Nanobody variants against firefly protein sleepless

Our target is protein sleepless from the firefly Photinus pyralis. The site spans strands, loops and a helical stretch, and it mixes acidic side chains with nonpolar patches.

The target sequence: MYIKTLLATLFLVHAAVARLHCYECDSSKGHTNCQSGSGIDKVECEEPPQDAGQLCVAYSENVNGVTKYVRECAIEGATADYQTIPLCPSMKEEGRDLPKCETCGGNYCNDAPL

The starting nanobody: QVQLVESGGGLVQPGGSLRLSCAASGRTFSHYTINWVRQPPGKGLEWVSGISRSGLKTTYADSVEGRFTIIRDNDKKMVYLQMTSLKTEDTAVYYCAKGLTFGNLEFLQYEGQGTQVTVSS

Computed backbone of the complex, before any changes:
């Protein structure tokens, strides 16, 4: 019966999966290098929920005439019908003004200048 | 993992108000939709309300629209459900749940103990 095999596979995924590492900063919280991507903090991301991808994100956002810069751990996921809403498009659909927004899947990949 | 803990429930008379709180931990809280779901006595879960990742879009079940307000604060990692004009039918255990969509219980995750709301005269 394949039930025990599925349980063993689940344990191996939890035990073997390395956590994604990203740069983390938010210029609205006083971090001065967040736009350039130089000399900013590194963090280990949480394990994402099942069916969600671990990602890093970097974005700029216009809020009330002021641009902020953010880098952080992020998630995206697939629904059962493979209809995901990727992070950057979903943020723009909510009406946020994001001159730059990019996601990536490698460690510390969110290093491009904003 | 983003983990969610509910509080703020209690006993209230019909027509009264309560504010439920959902405290979050974890770096990716702002990347989830947050939803309130409830379980009335002896019944299954029902979806109540959802709020987008940014907090700019909200949605409500027909049974609570106009009476409940969902709010989030990503900086404090909090979600609130302001309930007014409470009815006996609102009696339930309330859970906050994280997801990537609204209104679809199948795609929501909740791990807290919930908070009991009892509306009784």

All structures and outcomes here are computed predictions rather than measurements, and real binding may differ. Residues are numbered sequentially along each chain, not by an antibody scheme. Mutations are always in the nanobody, and each round is compared with the working design, the best so far.

At the start, the nanobody's first binding loop lies against the target around Glu46 and Glu72 to Ile75. Its second loop meets target Glu94, and its third reaches target Gly77 and Ala80.

Round 1. We begin with Leu100Phe, which ranks worse. The leucine rests against target Ile75 and Gly77, whereas the phenylalanine variant cannot be placed reliably. The larger ring may be hard to fit in this setting, but we have no contacts to confirm that.

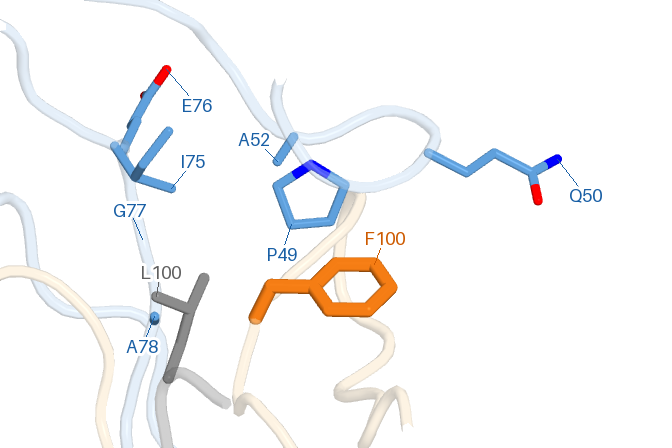
Leu100Phe, with the old side chain in gray, the new one in orange, and target residues including Ile75 and Gly77 in blue. The close-ups each come from a single predicted structure, whose polar contacts are dashed; only those that persist from model to model count as bonds in the text.

Round 2. His31Phe is predicted to bind worse. The histidine hydrogen-bonds to target Glu72 and the Cys73 backbone while touching Ala74, Ile75 and Leu87. A phenyl ring cannot make those bonds, which may be why the variant's position on the target is uncertain.

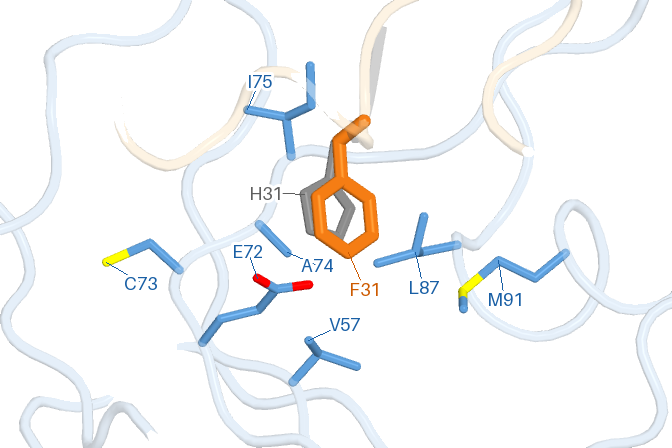
His31Phe beside target Glu72, Cys73, Ala74, Ile75 and Leu87.

Round 3. Tyr32Leu is predicted to bind far better, and it becomes the working design. Both side chains lie against target Pro49 and Ile75, so the local contacts do not explain so large a gain. Elsewhere, nanobody Arg53 trades its hydrogen bond to target Ser90 for one to the Glu76 backbone, and nanobody Gln1 and Leu100 pick up target Glu47 and Ala52, respectively.

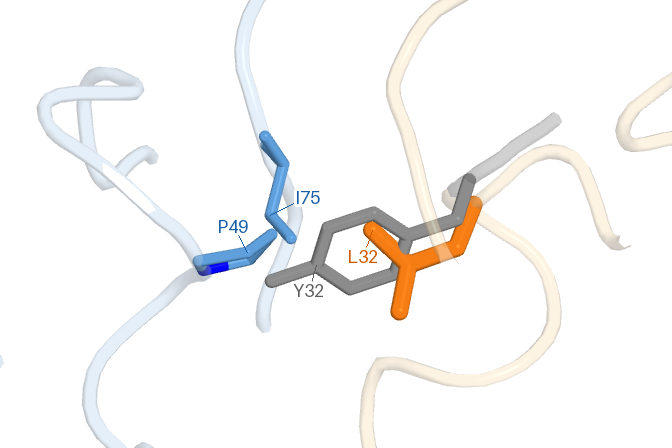
Tyr32Leu with target Pro49 and Ile75.

Round 4. Leu100Phe, now alongside Leu32, ranks about the same and is not kept. Leucine here touches target Ala52 and Ala78, while phenylalanine covers Ala52, Ile75, Glu76 and Gly77. The nanobody shifts, however, and its His31 and Leu32 lose contact with target Ile75 and Pro49, respectively. The gains and losses may cancel.

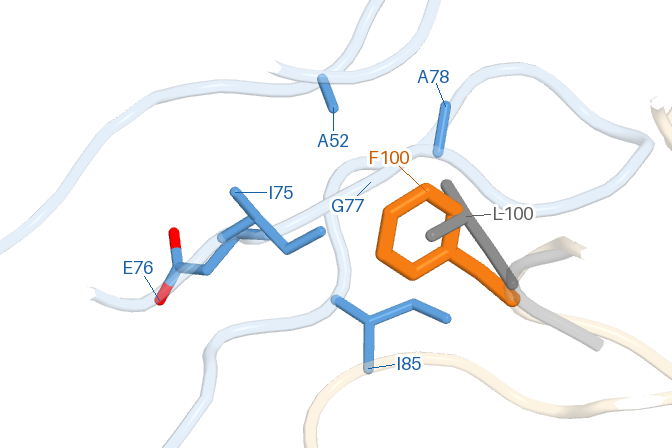
Leu100Phe near target Ala52 and Ile75 through Ala78.

Round 5. Ser30Lys leaves predicted binding about unchanged, so we keep serine. The serine only grazes target Glu72, while lysine lies along it and forms a salt bridge. That sounds attractive, but the cost of stripping water from the charges and restraining a flexible chain may absorb the benefit.

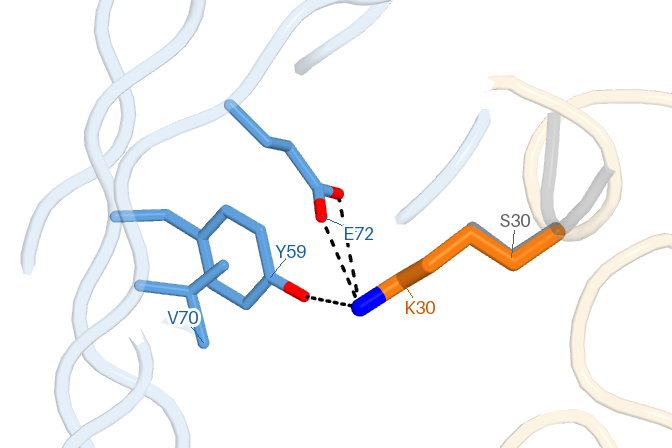
Ser30Lys with target Tyr59, Val70 and Glu72.

Round 6. Ser54Val is predicted to impair binding. Serine hydrogen-bonds to target Glu94 through both backbone and side chain. Valine gives up those bonds and leans on target Arg96, and nanobody Phe102 loses its backbone bond to target Tyr82. A branched side chain may keep this loop from approaching Glu94 closely.

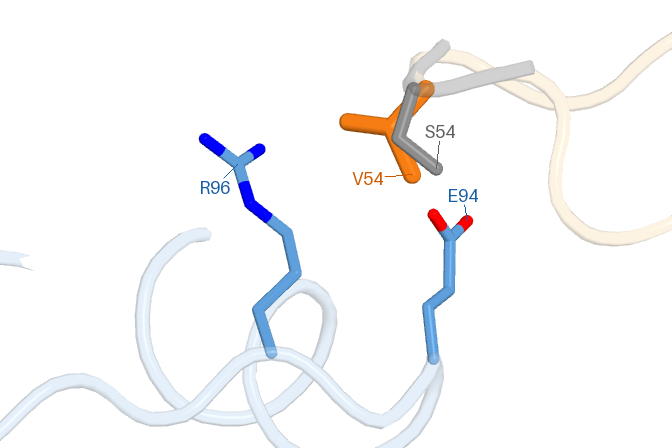
Ser54Val beside target Glu94 and Arg96.

Round 7. Lys57Asn, Asn104Val and Gln109Trp together rank about the same, and none is retained. Tryptophan settles against target Pro49 and Gln50, which glutamine only brushes, but valine loses the asparagine's contact with target Tyr82. Position 57 hardly engages the target either way. We may simply be exchanging one patch of contact for another.

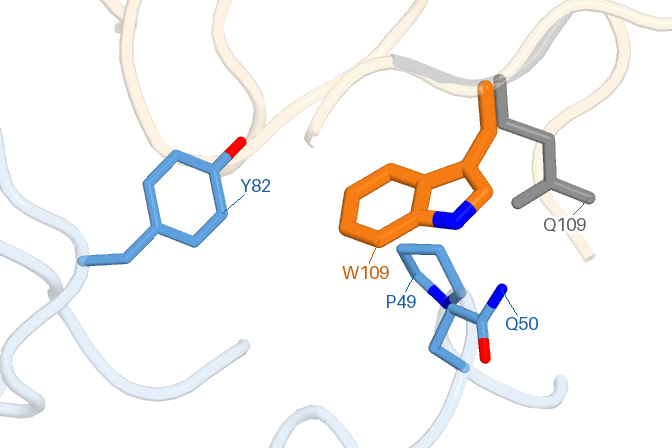
Gln109Trp with target Pro49, Gln50 and Tyr82.

Round 8. With Arg53Tyr, Leu56Tyr and Gln109Ser, the nanobody is predicted to bind far worse. Arg53 hydrogen-bonds to target Glu94 and the Glu76 backbone, while Leu56 and Gln109 are peripheral. No dependable complex emerges for the variant. The added rings may crowd the second loop, though we cannot single out one mutation.

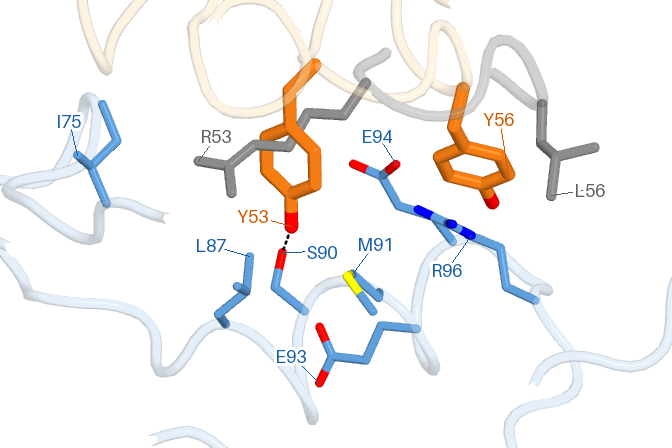
Arg53Tyr and Leu56Tyr near target Leu87, Ser90, Met91, Glu94 and Arg96.

Round 9. His31Phe with Lys57Tyr ranks worse. This time we can see the phenylalanine: it touches target Glu72, Ala74 and Leu87 but lacks the histidine's hydrogen bond to Glu72 and its contact with Ile75. Neither residue at 57 holds a lasting contact. Taken with round 2, this points to the loss of histidine as the likely cause.

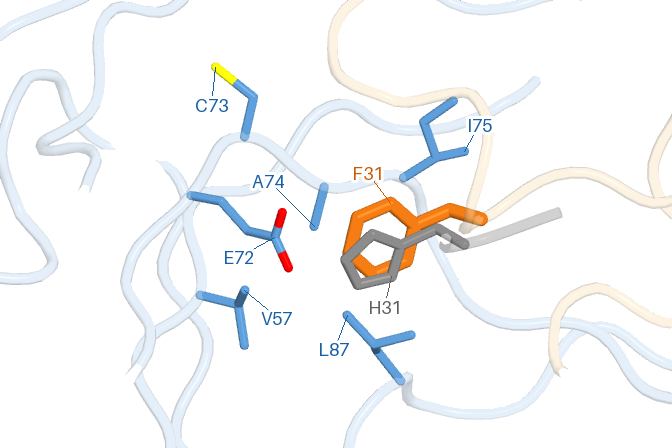
His31Phe among target Glu72, Ala74, Ile75 and Leu87.

Round 10. Leu100Phe, Thr101Ser and Phe107Leu are predicted to bind about as well as the working design, which stays. Phe100 again spreads over target Ala52 and Ile75 to Gly77. Meanwhile, positions 101 and 107 let go of target Tyr82, and Leu107 touches target Ala80 without the former backbone bond to Gln50. These changes plausibly offset each other.

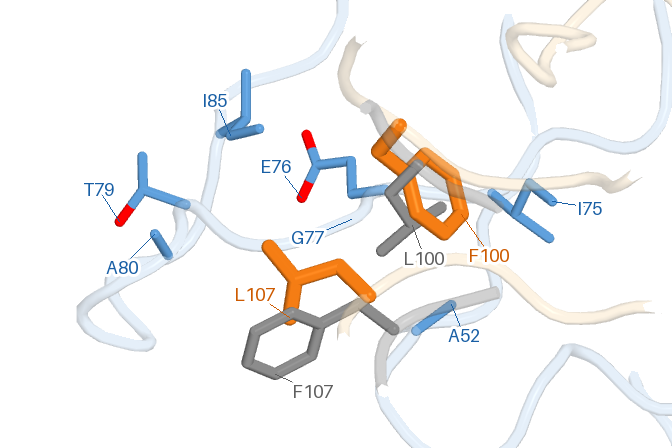
Leu100Phe and Phe107Leu with target Ala52, Ile75, Gly77 and Ala80.

Round 11. The pair Arg27Val and His31Met is predicted to bind more weakly. Valine keeps the backbone bond to target Glu46 and the contact with Val43, but loses arginine's salt bridge to Glu24. Methionine covers much the same surface as histidine without hydrogen-bonding to target Glu72. Nonpolar contact seems a poor substitute for these polar pairings.

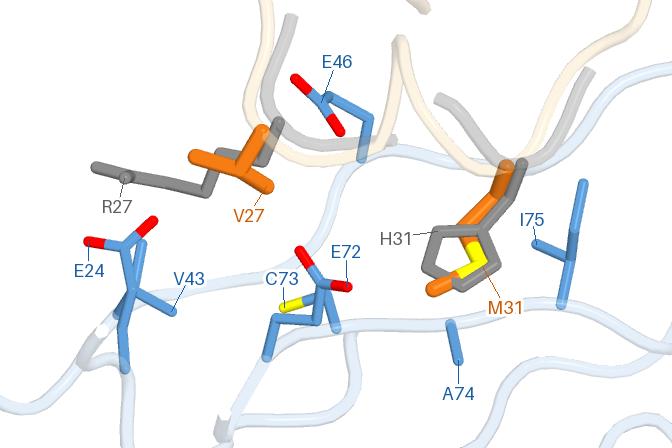
Arg27Val and His31Met near target Glu24, Val43, Glu46 and Glu72.

Round 12. Arg53Met, Ser54Ala and Leu100Phe are predicted to improve binding, and we carry all three forward. Methionine replaces arginine's hydrogen bonds with packing against the target helix at Leu87, Ser90 and Met91. Alanine lacks serine's hydroxyl but keeps the backbone bond to target Glu94 and touches Arg96, and the backbones of nanobody Gly55 and Leu56 now bond to Glu94 too. Phe100 covers the same patch as in rounds 4 and 10. Since it brings no gain alone, the second-loop mutations probably matter, perhaps in combination with it.

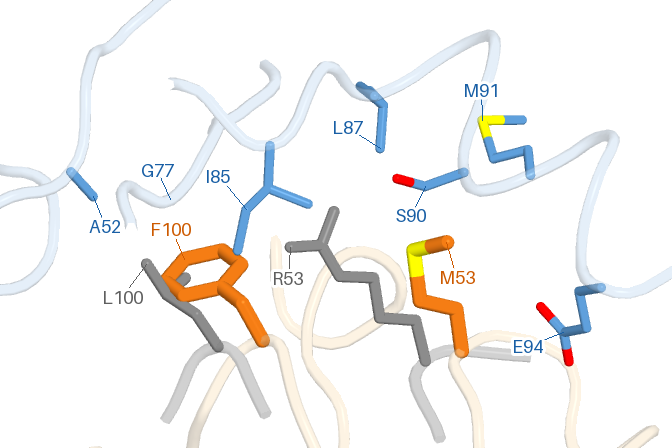
Arg53Met and Leu100Phe with target Ala52, Gly77, Leu87, Ser90 and Met91.

Round 13. Gly55Asn with Phe100Gln ranks far worse. Before the change, Gly55 offers its backbone to target Glu94, and Phe100 lies across target Ala52 and Ile75 to Gly77. Afterward, there is no trustworthy placement. The turn may need glycine's flexibility, or a polar amide may suit the ring's patch poorly.

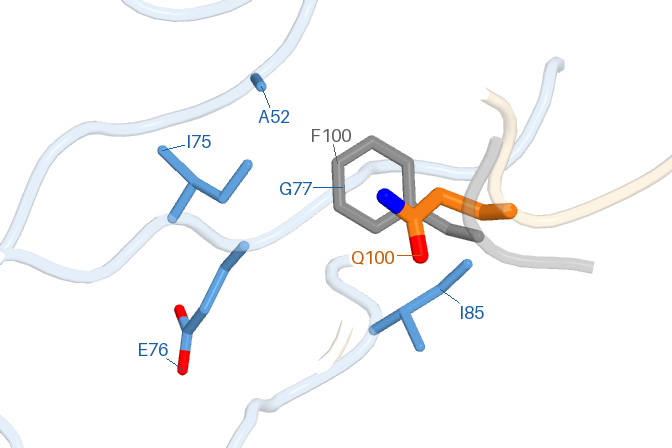
Phe100Gln, overlaid on the earlier design's pose, with target Ala52 and Ile75 to Gly77.

Round 14. Arg27Tyr, Thr28Arg and Leu32Trp are predicted to bind far more weakly. The original residues supply the salt bridge to target Glu24, hydrogen bonding to Glu46 and close packing along Cys73 to Ile75. The variant's arrangement is unresolved, but losing that bridge while enlarging two closely fitted side chains could well dislodge the first loop.

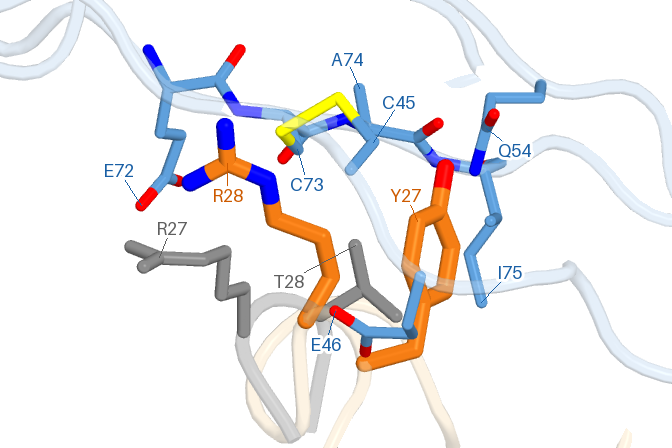
Arg27Tyr and Thr28Arg, overlaid on the earlier design's pose, near target Glu46 and Cys73 to Ile75.

Round 15. Arg27Trp on its own ranks worse. Tryptophan makes ample contact, touching target Cys45, Glu46, Cys73 and Ala74 and hydrogen-bonding to Glu46. What it lacks is arginine's salt bridge to target Glu24 and its contact with Val43. As in round 11, the charge pair appears to be worth more than added packing.

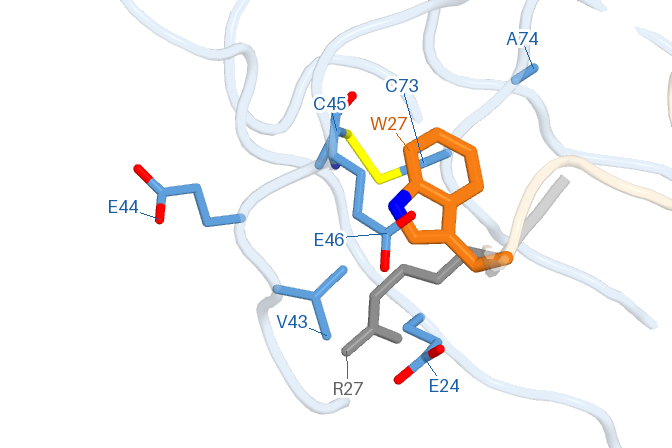
Arg27Trp among target Glu24, Val43, Cys45, Glu46 and Cys73.

Round 16. Thr28Ala, Ser52Tyr and Met53Gly are predicted to impair binding greatly. Thr28 fits against target Cys73 to Ile75, Ser52 hydrogen-bonds to target Glu94, and Met53 rests on the helix. The variant yields no reliable contacts. Trimming two side chains and putting a bulky ring beside Glu94 could each contribute.

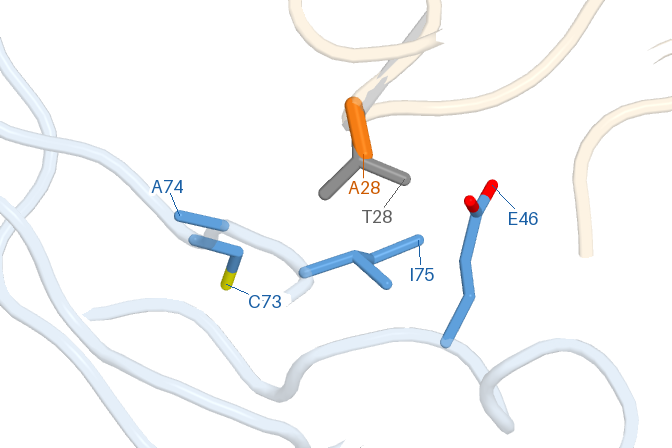
Thr28Ala with target Glu46, Cys73, Ala74 and Ile75.

Round 17. Leu32Tyr with Gln109Asp ranks about level and is not adopted. Tyrosine touches target Ile75 just as leucine does, while aspartate loses glutamine's hydrogen bond to the target Gln50 backbone. Notice that this reverses round 3 at no evident cost. Leucine's advantage may depend on the surrounding sequence, although the second mutation clouds the comparison.

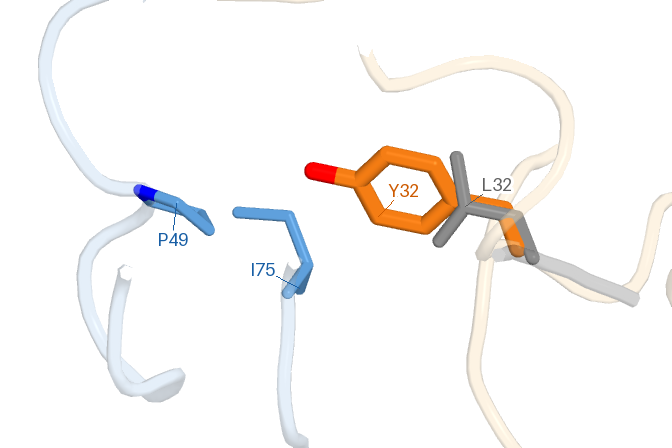
Leu32Tyr beside target Pro49 and Ile75.

Round 18. With Phe107Leu and Tyr110Arg, the nanobody is predicted to bind more tightly, and both join the working design. Leucine touches target Ala80 as phenylalanine does, and neither residue at 110 is in steady contact with the target. A positive charge might suit this acidic protein, but the contacts do not explain the gain.

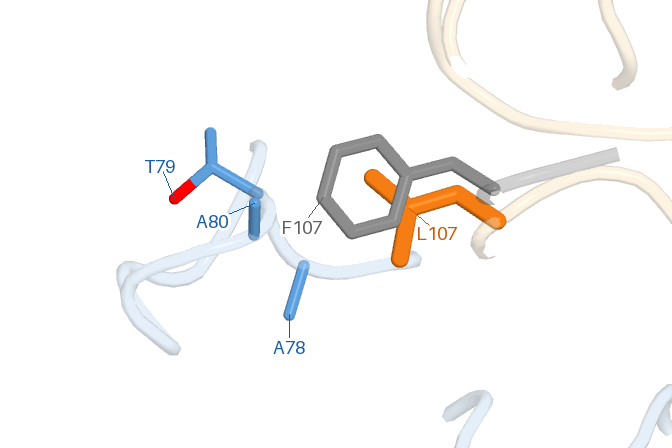
Phe107Leu with target Ala78, Thr79 and Ala80.

Round 19. Gly26Pro with Leu32Lys is predicted to bind far worse. Gly26 only skims target Glu46, and Leu32 sits on target Ile75. The variant has no well-defined binding position. Proline may distort the first loop, and lysine would bring a charge against a nonpolar surface.

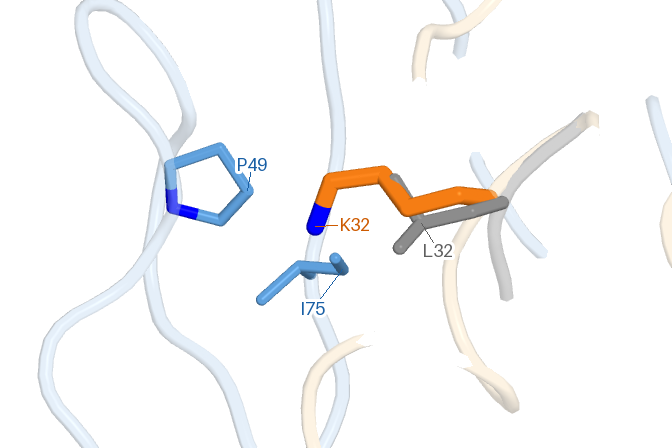
Leu32Lys, overlaid on the earlier design's pose, with target Pro49 and Ile75.

The best design overall is the one from round 18, carrying Tyr32Leu, Arg53Met, Ser54Ala, Leu100Phe, Phe107Leu and Tyr110Arg. It ranks far better than the start, and its interface is predicted with confidence.

Its sequence: QVQLVESGGGLVQPGGSLRLSCAASGRTFSHLTINWVRQPPGKGLEWVSGISMAGLKTTYADSVEGRFTIIRDNDKKMVYLQMTSLKTEDTAVYYCAKGFTFGNLELLQREGQGTQVTVSS

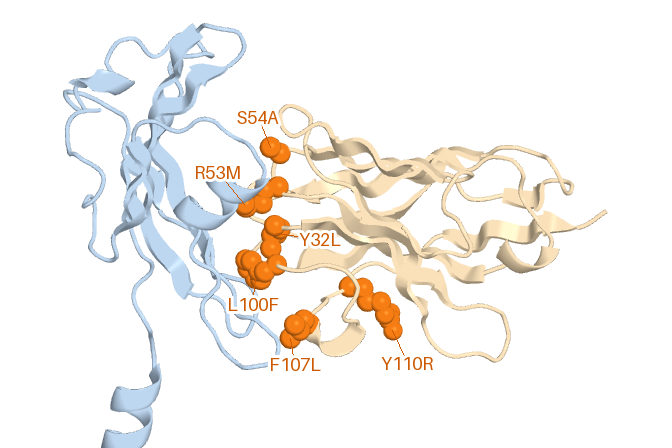
The whole final complex, with the target in pale blue, the nanobody in pale orange, and side chains that differ from the start as orange spheres.

So what does this target want from a binder? In the nanobody's first loop, the predictions favor specific polar partners: arginine at 27 for target Glu24, and histidine at 31 for target Glu72. Around target Ile75 they favor a compact threonine at 28 and an uncharged packing residue at 32, with leucine the safest choice tried.

In the second loop, they favor small residues at 52, 54 and 55, which appear to let the loop hydrogen-bond closely around target Glu94, together with methionine at 53 against the helix. In the third, the preferred combination puts phenylalanine at 100 across target Ala52 and Ile75 to Gly77, leucine at 107 on target Ala80, and arginine at 110, though each is predicted to help only as part of a group.

The predictions argue against trading the polar pairings at 27 and 31 for more packing, and against valine at 54. Less certainly, because those mutations come in groups, they disfavor bulky rings in the second loop, a charge or tryptophan at 32, and a polar amide at 100.